# A minibinder against the UPF0303 protein D8676_05575

The target is the UPF0303 protein D8676_05575 from Hyphomicrobiales, and the sequence shown may be one domain of it. All structures and outcomes here are computed, and none has been confirmed by experiment.

Target sequence: MSVADDIAKIAEQEKRLAFSAFDEATAFTIGSALRERALAENLPVVIQVSVWDRLLFYAALPGSSSSNFDWVRRKINVVKMFQKSTYRMVLEQNSPDRAFKTGHGLPVTDYVLAGGGFPVMIKGVGAVGAFGVSGLPERQDHGIIVDALCDHLKIKRKTLALPDRAD

Starting design: MATEEDVEAFKSYLDRYGGLFRNYALSEALYAIAIGRIQDPAELRRFVRRLRREVREYERENGVSLD

Folding the sequences together gives this model.
Amino acid sequence: MSVADDIAKIAEQEKRLAFSAFDEATAFTIGSALRERALAENLPVVIQVSVWDRLLFYAALPGSSSSNFDWVRRKINVVKMFQKSTYRMVLEQNSPDRAFKTGHGLPVTDYVLAGGGFPVMIKGVGAVGAFGVSGLPERQDHGIIVDALCDHLKIKRKTLALPDRAD
Amino acid sequence: MATEEDVEAFKSYLDRYGGLFRNYALSEALYAIAIGRIQDPAELRRFVRRLRREVREYERENGVSLD
Repeated sequence: MSVADDIAKIAEQEKRLAFSAFDEATAFTIGSALRERALAENLPVVIQVSVWDRLLFYAALPGSSSSNFDWVRRKINVVKMFQKSTYRMVLEQNSPDRAFKTGHGLPVTDYVLAGGGFPVMIKGVGAVGAFGVSGLPERQDHGIIVDALCDHLKIKRKTLALPDRAD
Repeated sequence: MATEEDVEAFKSYLDRYGGLFRNYALSEALYAIAIGRIQDPAELRRFVRRLRREVREYERENGVSLD
């Protein structure tokens, strides 16, 4: 029931959480806001912001691990390959096996289908980078990226946030 | 700078390539557009043809396929 609604909301997030320009300063500002929240809420995450030719921001929070580093990299690779947020892909696949098609040749060492990757969208162009978070349940990894983007772009969080899961 | 119409025409051109190469080429091209390295449709097509050759070489060397 709510899966279709969540997919539609995430598609709206991707359309509306778009930038006219995105540079190193923007990446630092948004990455730093994510880090400040993670510190304040004791979230054991890693945070990465990349464009397709460079990593622009990385932070590891207390309690995070090398597996979180590895997963955030793999989430960002999925965003680059598919130009959509990873949680949207999880919901669209709607399958417990979390497998990409065999014929795609996507090794599990470099890709993971899990929420917490979100495209850096440029208006009139498309996805040119990604935000990544790893260390929470995937809906929450996705959600804190969206919250930070809403704050940065001056959009009220409630207009774009996924609803709390009641069930 | 590439227009929205140019971007859509380019996506249609990419349909001649299948599989993950199409997706990969789209990401590379969109980024190149965003940073101003590529400004018109002929440059985009040349960029994709060069990228295809480089990816084919990588595929041969590593025994993988992005098709």

The starting design is a 67-residue helical minibinder that meets the target mainly through helix 2. At one end, binder Leu20 rests against target Met81, Phe82, His104 and Leu106, while binder Asn23 and Tyr24 also touch Met81. In the middle, binder Ser27 hydrogen bonds to target Gln83 and the backbone of Lys80, and binder Glu28 forms a salt bridge with that lysine. Farther along, binder Tyr31 lies against target Val51, Trp52, Asp53 and Val128, and binder Arg37, in the following loop, pairs with Asp53.

Each round tests substitutions on the parent, the best design so far.

## Helix 2 and the target's Trp52 loop

Round 1. For binding to the target, Asn23Phe with Tyr31Arg is predicted to be detrimental. In the parent, binder Asn23 contacts target Met81 and Gln83, and binder Tyr31 covers the patch around target Trp52 while hydrogen bonding to Asp53. The variant cannot be placed reliably, so its contacts are unknown. Arginine could in principle pair with the aspartate, but it probably replaces a ring poorly on this largely nonpolar surface. The bulk of Phe23 may also contribute. The parent stays.

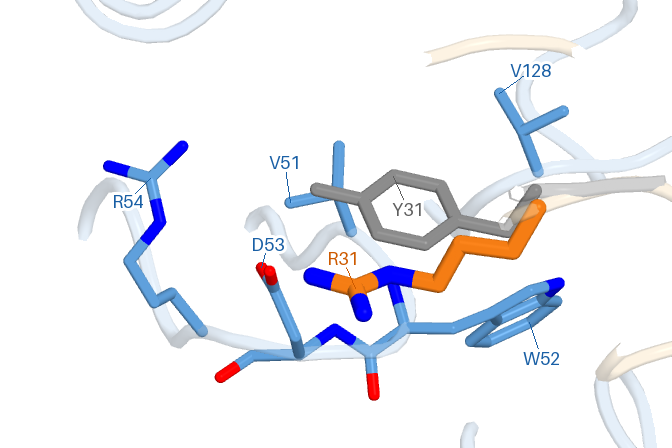
Tyr31Arg, laid onto the parent's pose, near target Val51, Trp52, Asp53, Arg54 and Val128, with the old side chain gray, the new one orange and target residues blue. Here and below, any dashes link polar atoms that lie close in one sampled model; only those that persist from model to model count as bonds in the text.

Round 2. With Leu30Gln and Tyr31Gln in place, the binder is predicted to underperform the parent. Binder Leu30 lies against target Val125 and Gly126, next to the patch that Tyr31 covers. With glutamine at both positions, no dependable pose emerges. Amides are costly to bury without hydrogen bond partners, and the loss of the ring at 31 is a suspect shared with round 1. Neither substitution is kept.

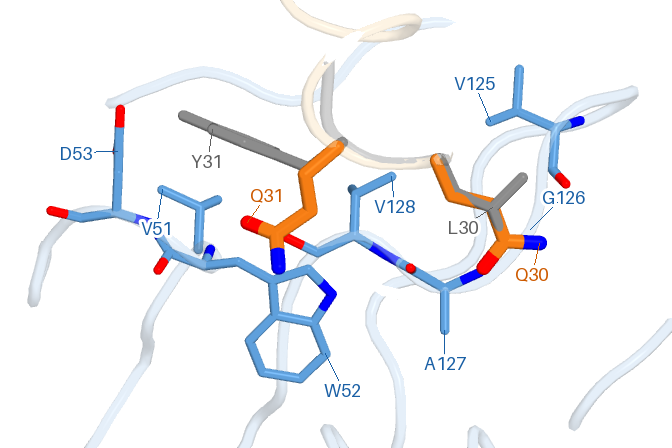
Tyr31Gln and Leu30Gln, laid onto the parent's pose, near target Val51, Trp52, Asp53 and Val125 to Val128.

## Helix 3 and the edges of the interface

Round 3. Bottom line on Glu57Ala: predicted binding is about the same. Binder position 57 lies in helix 3 and has no lasting contact with the target as either residue. Alanine suits a helix, and removing this charge appears to cost the interface nothing. The parent keeps Glu57.

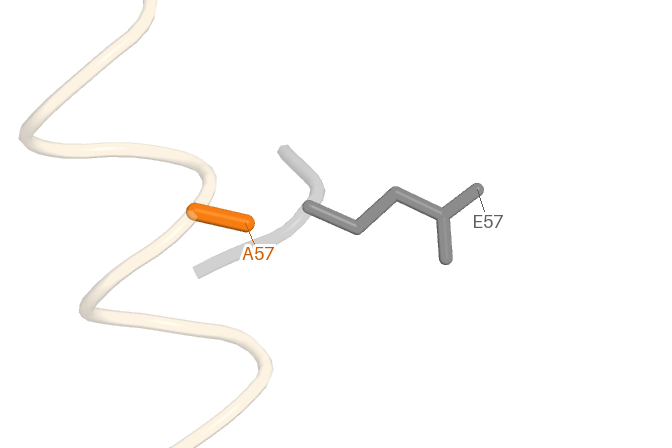
Glu57Ala, with no target residue close enough to be drawn.

Round 4. According to the prediction, Ile35Tyr makes the binder better at holding the target. Binder Ile35, near the end of helix 2, has no consistent partner on the target. Tyrosine reaches target Val128 and hydrogen bonds to the backbone of target Phe22. The gain likely comes from this combination of a ring for a nonpolar surface and a hydroxyl for an exposed backbone group. It comes even though binder Arg37 now sits near the like charge of target Arg54. Tyr35 is carried forward.

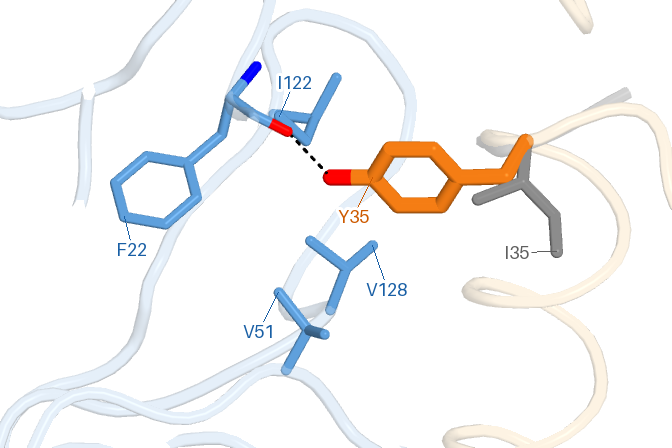
Ile35Tyr with target Phe22, Val51, Ile122 and Val128.

Round 5. For binding to the target, Leu30Gly with Val64Thr is predicted to be beneficial. Binder Leu30 rests on target Val125, whereas Gly30 only grazes Val125 and Val128. In the binder's tail, Val64 lies against target Gly105 and Pro107, and Thr64 just brushes His104 and Gly105.

Both positions give up direct contact, so the explanation may lie elsewhere. Binder Lys11 gains a hydrogen bond to the backbone of target Gly124, and binder Leu26 settles against target Gln83. Binder Asn23 moves onto target Phe82, losing its hold on Met81 and its hydrogen bond to Gln83. Removing the leucine may let the binder seat itself differently, but neither substitution is tested alone. Both are kept.

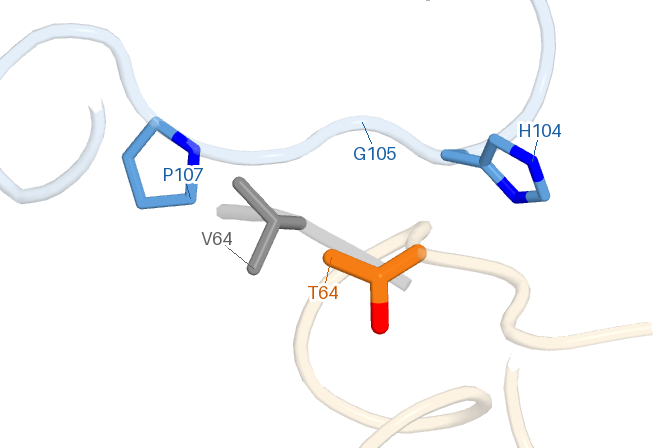
Val64Thr with target His104, Gly105 and Pro107.

## Along the face of helix 2

Round 6. With Leu20Ser and Asp67Glu in place, the binder is predicted to fall far below the parent. Binder Leu20 occupies the patch formed by target Met81, Phe82, His104 and Leu106, while the terminal Asp67 only skims His104. The variant has no trustworthy placement. Serine is too small and polar to cover that patch, which makes it a likelier cause than the conservative change in the tail. The parent stands.

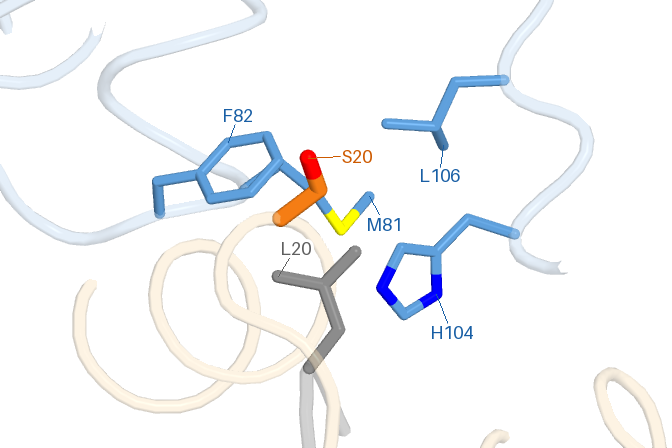
Leu20Ser, laid onto the parent's pose, near target Met81, Phe82, His104 and Leu106.

Round 7. Bottom line on Leu20Arg with Tyr24Leu: much poorer predicted binding. Binder Leu20 and Tyr24 lie one helical turn apart and both touch target Met81. The variant's position on the target is uncertain. Arginine would bring a charge onto a mostly nonpolar patch, and leucine at 24 would remove a ring from the methionine. Either could be responsible, and both are dropped.

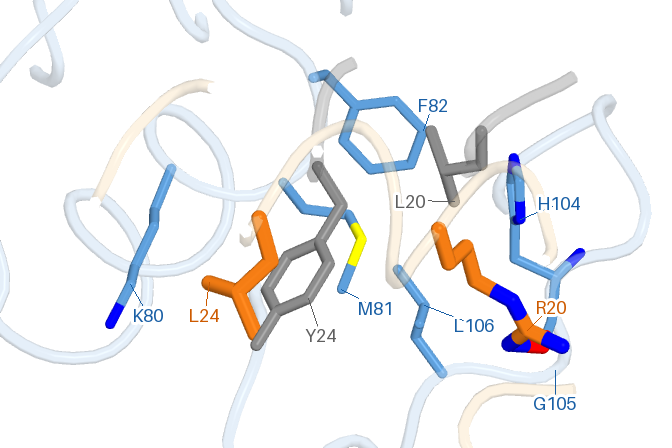
Leu20Arg and Tyr24Leu with target Lys80, Met81, Phe82, His104, Gly105 and Leu106.

Round 8. According to the prediction, Ile33Pro with Tyr35Arg makes the binder far worse at holding the target. In the parent, binder Ile33 has only a glancing contact with target Val125, while binder Tyr35 engages target Phe22 and Val128. No reliable complex is obtained for the variant. Proline lacks the backbone NH that a helix needs and may distort helix 2, and arginine gives up the ring added in round 4. The parent is unchanged.

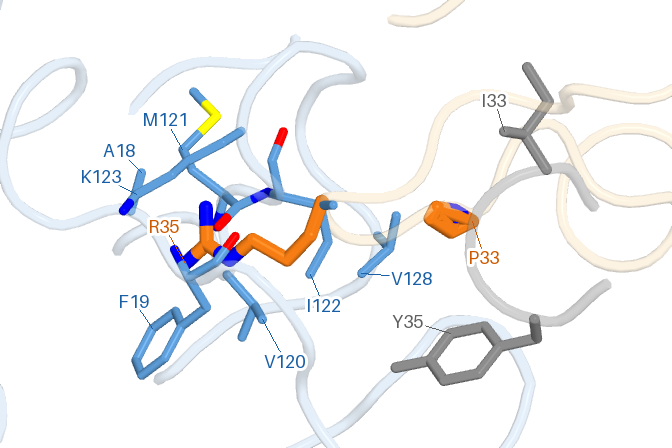
Tyr35Arg and Ile33Pro, laid onto the parent's pose, near target Ala18, Phe19, Val120 to Lys123 and Val128.

Round 9. For binding to the target, the combination of Leu26Gln, Ser27Glu and Ile33Gln is predicted to be strongly detrimental. Binder Ser27 tucks against target Trp52 and Lys80, hydrogen bonding to the Lys80 backbone and to Gln83. Binder Leu26 leans on target Gln83, and Ile33 is peripheral. The variant cannot be positioned with confidence. Glutamate might seem to suit the nearby lysine, but it probably overfills the serine's space, and the glutamines remove nonpolar surface as well. None is kept.

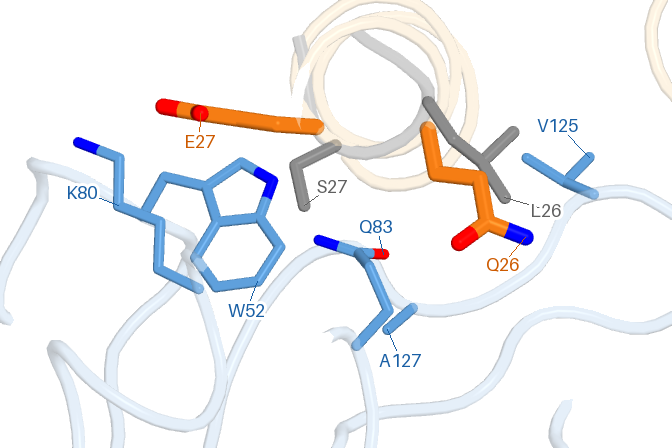
Ser27Glu and Leu26Gln with target Trp52, Lys80, Gln83, Val125 and Ala127.

## Positions away from the target

Round 10. With Ala32Leu and Glu57Ala in place, the binder is predicted to outperform the parent. Neither position holds a contact with the target before or after, but the interface shifts. Binder Ser65 trades its hydrogen bonds with target His104 for a backbone pairing with Gly103. Binder Asp67 gains a backbone hydrogen bond to target His104, and binder Leu20 loses touch with target Leu106.

Glu57Ala alone was neutral on an earlier parent, which points toward Leu32 or the two together. A change in the binder's internal packing is plausible but not shown. Both are carried forward.

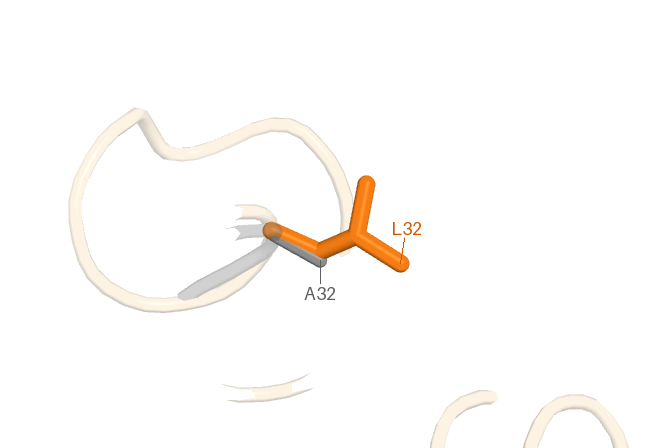
Ala32Leu, with no target residue near enough to be drawn.

Round 11. Bottom line on Ala2Leu with Gly18Pro: improved predicted binding. Both positions lie in binder loops and stay clear of the target, so the contacts do not explain the result. Proline restricts the backbone far more than glycine and might steady the approach to helix 2. Both substitutions join the parent.

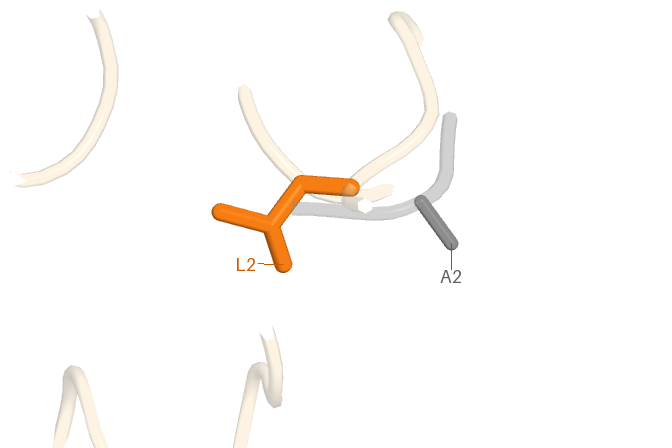
Ala2Leu, with no target residue within drawing range.

## Around target Lys80 and Asp53

Round 12. According to the prediction, Lys11Asp with Ser27Arg makes the binder much worse at holding the target. Binder Lys11, in helix 1, hydrogen bonds to the backbone of target Gly124 and Val125, and binder Ser27 sits against target Trp52 and Lys80. The variant has no well-defined pose. Aspartate is shorter than lysine and cannot donate the same hydrogen bonds. Arginine at 27 is long, like the glutamate of round 9, and their opposite charges suggest that size is the shared problem. Both are discarded.

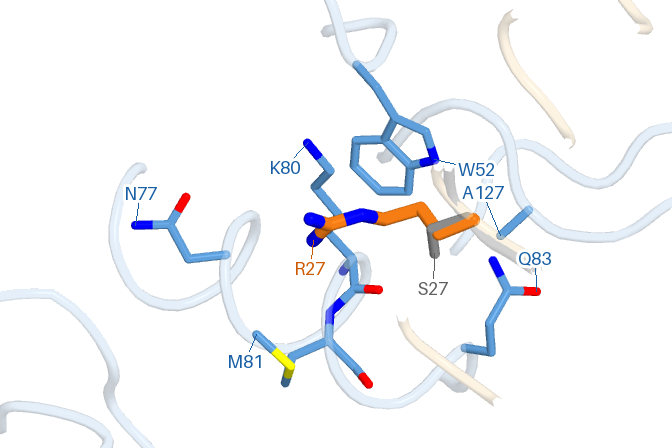
Ser27Arg, laid onto the parent's pose, near target Trp52, Asn77, Lys80, Met81, Gln83 and Ala127.

Round 13. For binding to the target, the set Asp6Glu, Tyr31Phe and Arg45Lys is predicted to be beneficial. Binder Phe31 keeps the tyrosine's contacts with target Val51, Trp52 and Asp53 but loses the hydrogen bond to Asp53. Binder positions 6 and 45 keep their charges and remain out of contact. The gain cannot be assigned to any one substitution, but the hydroxyl at 31 is dispensable here. Together with rounds 1 and 2, this suggests that the ring is what matters. All three are kept.

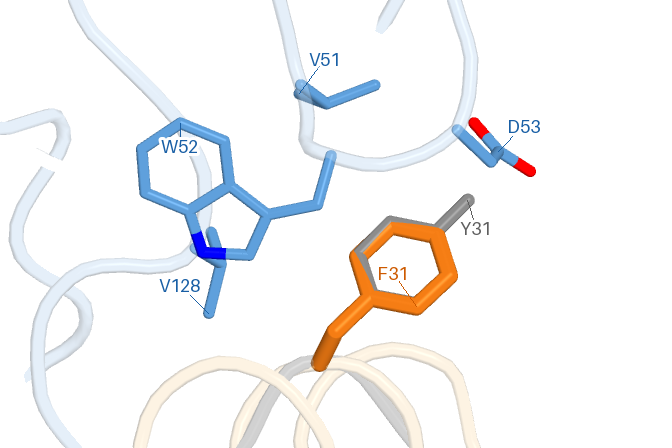
Tyr31Phe with target Val51, Trp52, Asp53 and Val128.

Round 14. With Glu28Asp in place, the binder is predicted to underperform the parent by a wide margin. Binder Glu28 forms the salt bridge with target Lys80, and the aspartate variant cannot be placed reliably. This lone substitution keeps the charge and shortens the side chain by one methylene, so the right charge is not enough. Aspartate probably reaches the lysine poorly, and it is also less favorable in a helix. Glu28 stays.

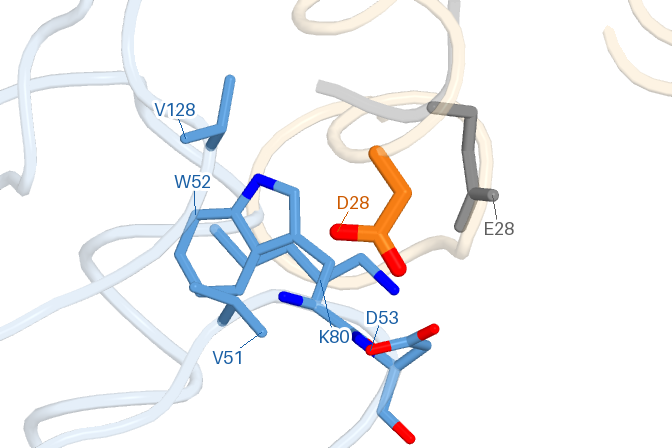
Glu28Asp, laid onto the parent's pose, near target Val51, Trp52, Asp53, Lys80 and Val128.

## The target's Met81 patch and the binder's tail

Round 15. Bottom line on Leu20Met with Asp67Val: poorer predicted binding. Binder Met20 still touches target Met81 and Phe82 but exchanges His104 for Gly103. Binder Val67 contacts target Met81 and loses the backbone hydrogen bond that Asp67 makes to His104. Binder Thr64 also lets go of target Gly105, and the pairing of binder Ser65 with target Gly103 disappears. The new nonpolar contact apparently does not make up for a looser tail, though either substitution could cause the loosening. The parent is retained.

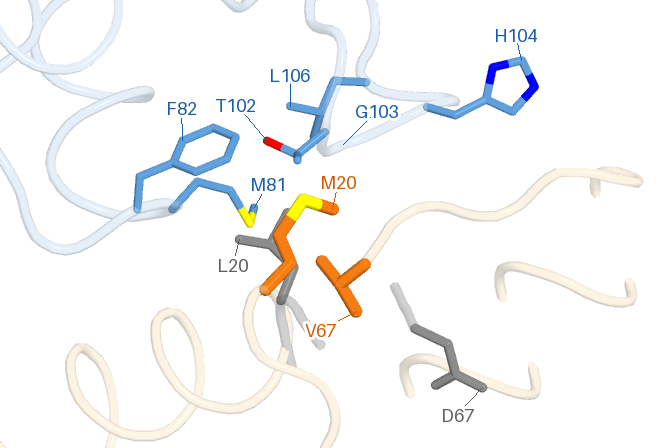
Leu20Met and Asp67Val with target Met81, Phe82, Thr102, Gly103, His104 and Leu106.

Round 16. According to the prediction, Leu20Tyr with Ala34Phe makes the binder far worse at holding the target. Binder Tyr20 keeps only target Phe82 among the leucine's partners. Binder Ala34 touches target Ile122, and Phe34 extends this to Ser20, Ala21 and Val128. Binder Glu28 also lies more closely against target Lys80. However, binder Lys11 loses its hydrogen bond to target Val125, and the tail loses those to target Gly103 and His104. Large rings at both ends of helix 2 may push the binder out of its seat, so added contact in one place need not help overall. Neither is kept.

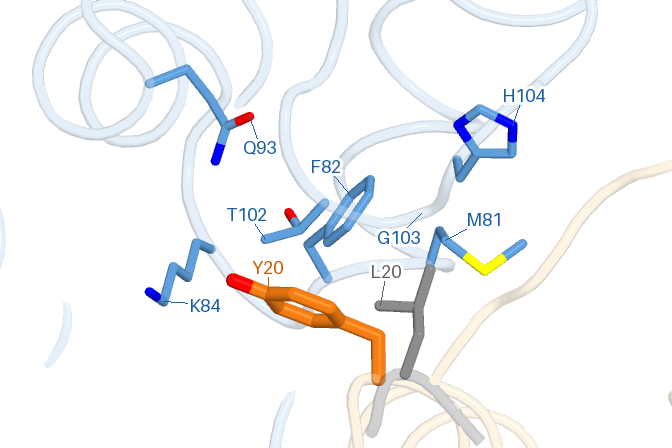
Leu20Tyr with target Met81, Phe82, Lys84, Gln93, Thr102, Gly103 and His104.

Round 17. For binding to the target, Tyr24Phe with Leu66Ser is predicted to be strongly detrimental. Binder Phe24 rests on target Met81 just as the tyrosine does. Binder Ser66 loses the leucine's faint contact with target His104, and binder Ser65 no longer pairs with target Gly103. A less settled tail may contribute, but these small changes do not fully explain so large a drop. Both substitutions are set aside.

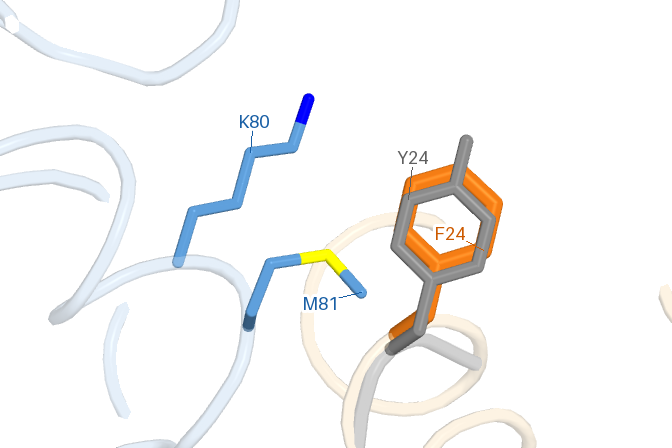
Tyr24Phe with target Lys80 and Met81.

## The final design

The best design is the one from round 13. It carries Ala2Leu, Asp6Glu, Gly18Pro, Leu30Gly, Tyr31Phe, Ala32Leu, Ile35Tyr, Arg45Lys, Glu57Ala and Val64Thr. It is predicted to bind far better than the starting design, and its interface is modelled with confidence.

Final design: MLTEEEVEAFKSYLDRYPGLFRNYALSEAGFLIAYGRIQDPAELKRFVRRLRREVRAYERENGTSLD

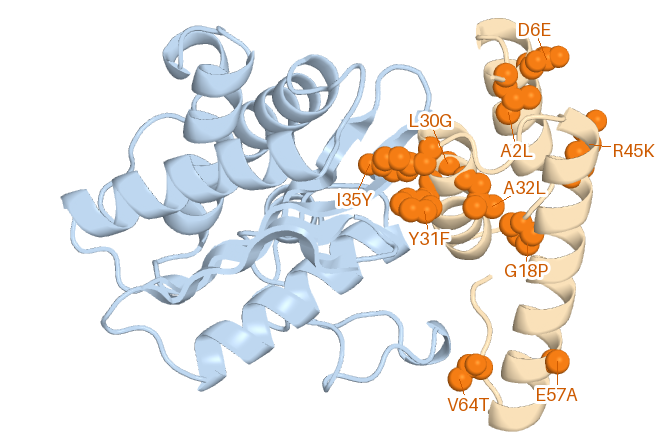
The final complex, with the target pale blue, the binder pale orange and the side chains that differ from the start shown as orange spheres.

## What this target wants from a binder

The predictions favor a helix that runs from the target's Met81 and Phe82 patch to its Trp52 loop and Val128. The clearest evidence comes from single substitutions: binder position 35 prefers tyrosine to isoleucine, reaching target Val128 and the Phe22 backbone, and position 28 prefers glutamate to aspartate opposite target Lys80.

The other preferences are inferred from combined substitutions. They favor leucine at binder position 20, tyrosine at 24 against target Met81, a small hydrogen-bonding serine at 27, and an aromatic ring at 31, where phenylalanine suffices. Small residues suit binder positions 30 and 34. Around the edges, the best design keeps binder Lys11 on the backbone of target Gly124 and Val125, binder Arg37 paired with target Asp53, and the tail alongside target Gly103 to Gly105.

The predictions disfavor polar or bulky replacements at binder position 20, long charged side chains at 27, loss of the ring at 31 or 35, proline within helix 2, and changes that loosen the tail's backbone hydrogen bonds.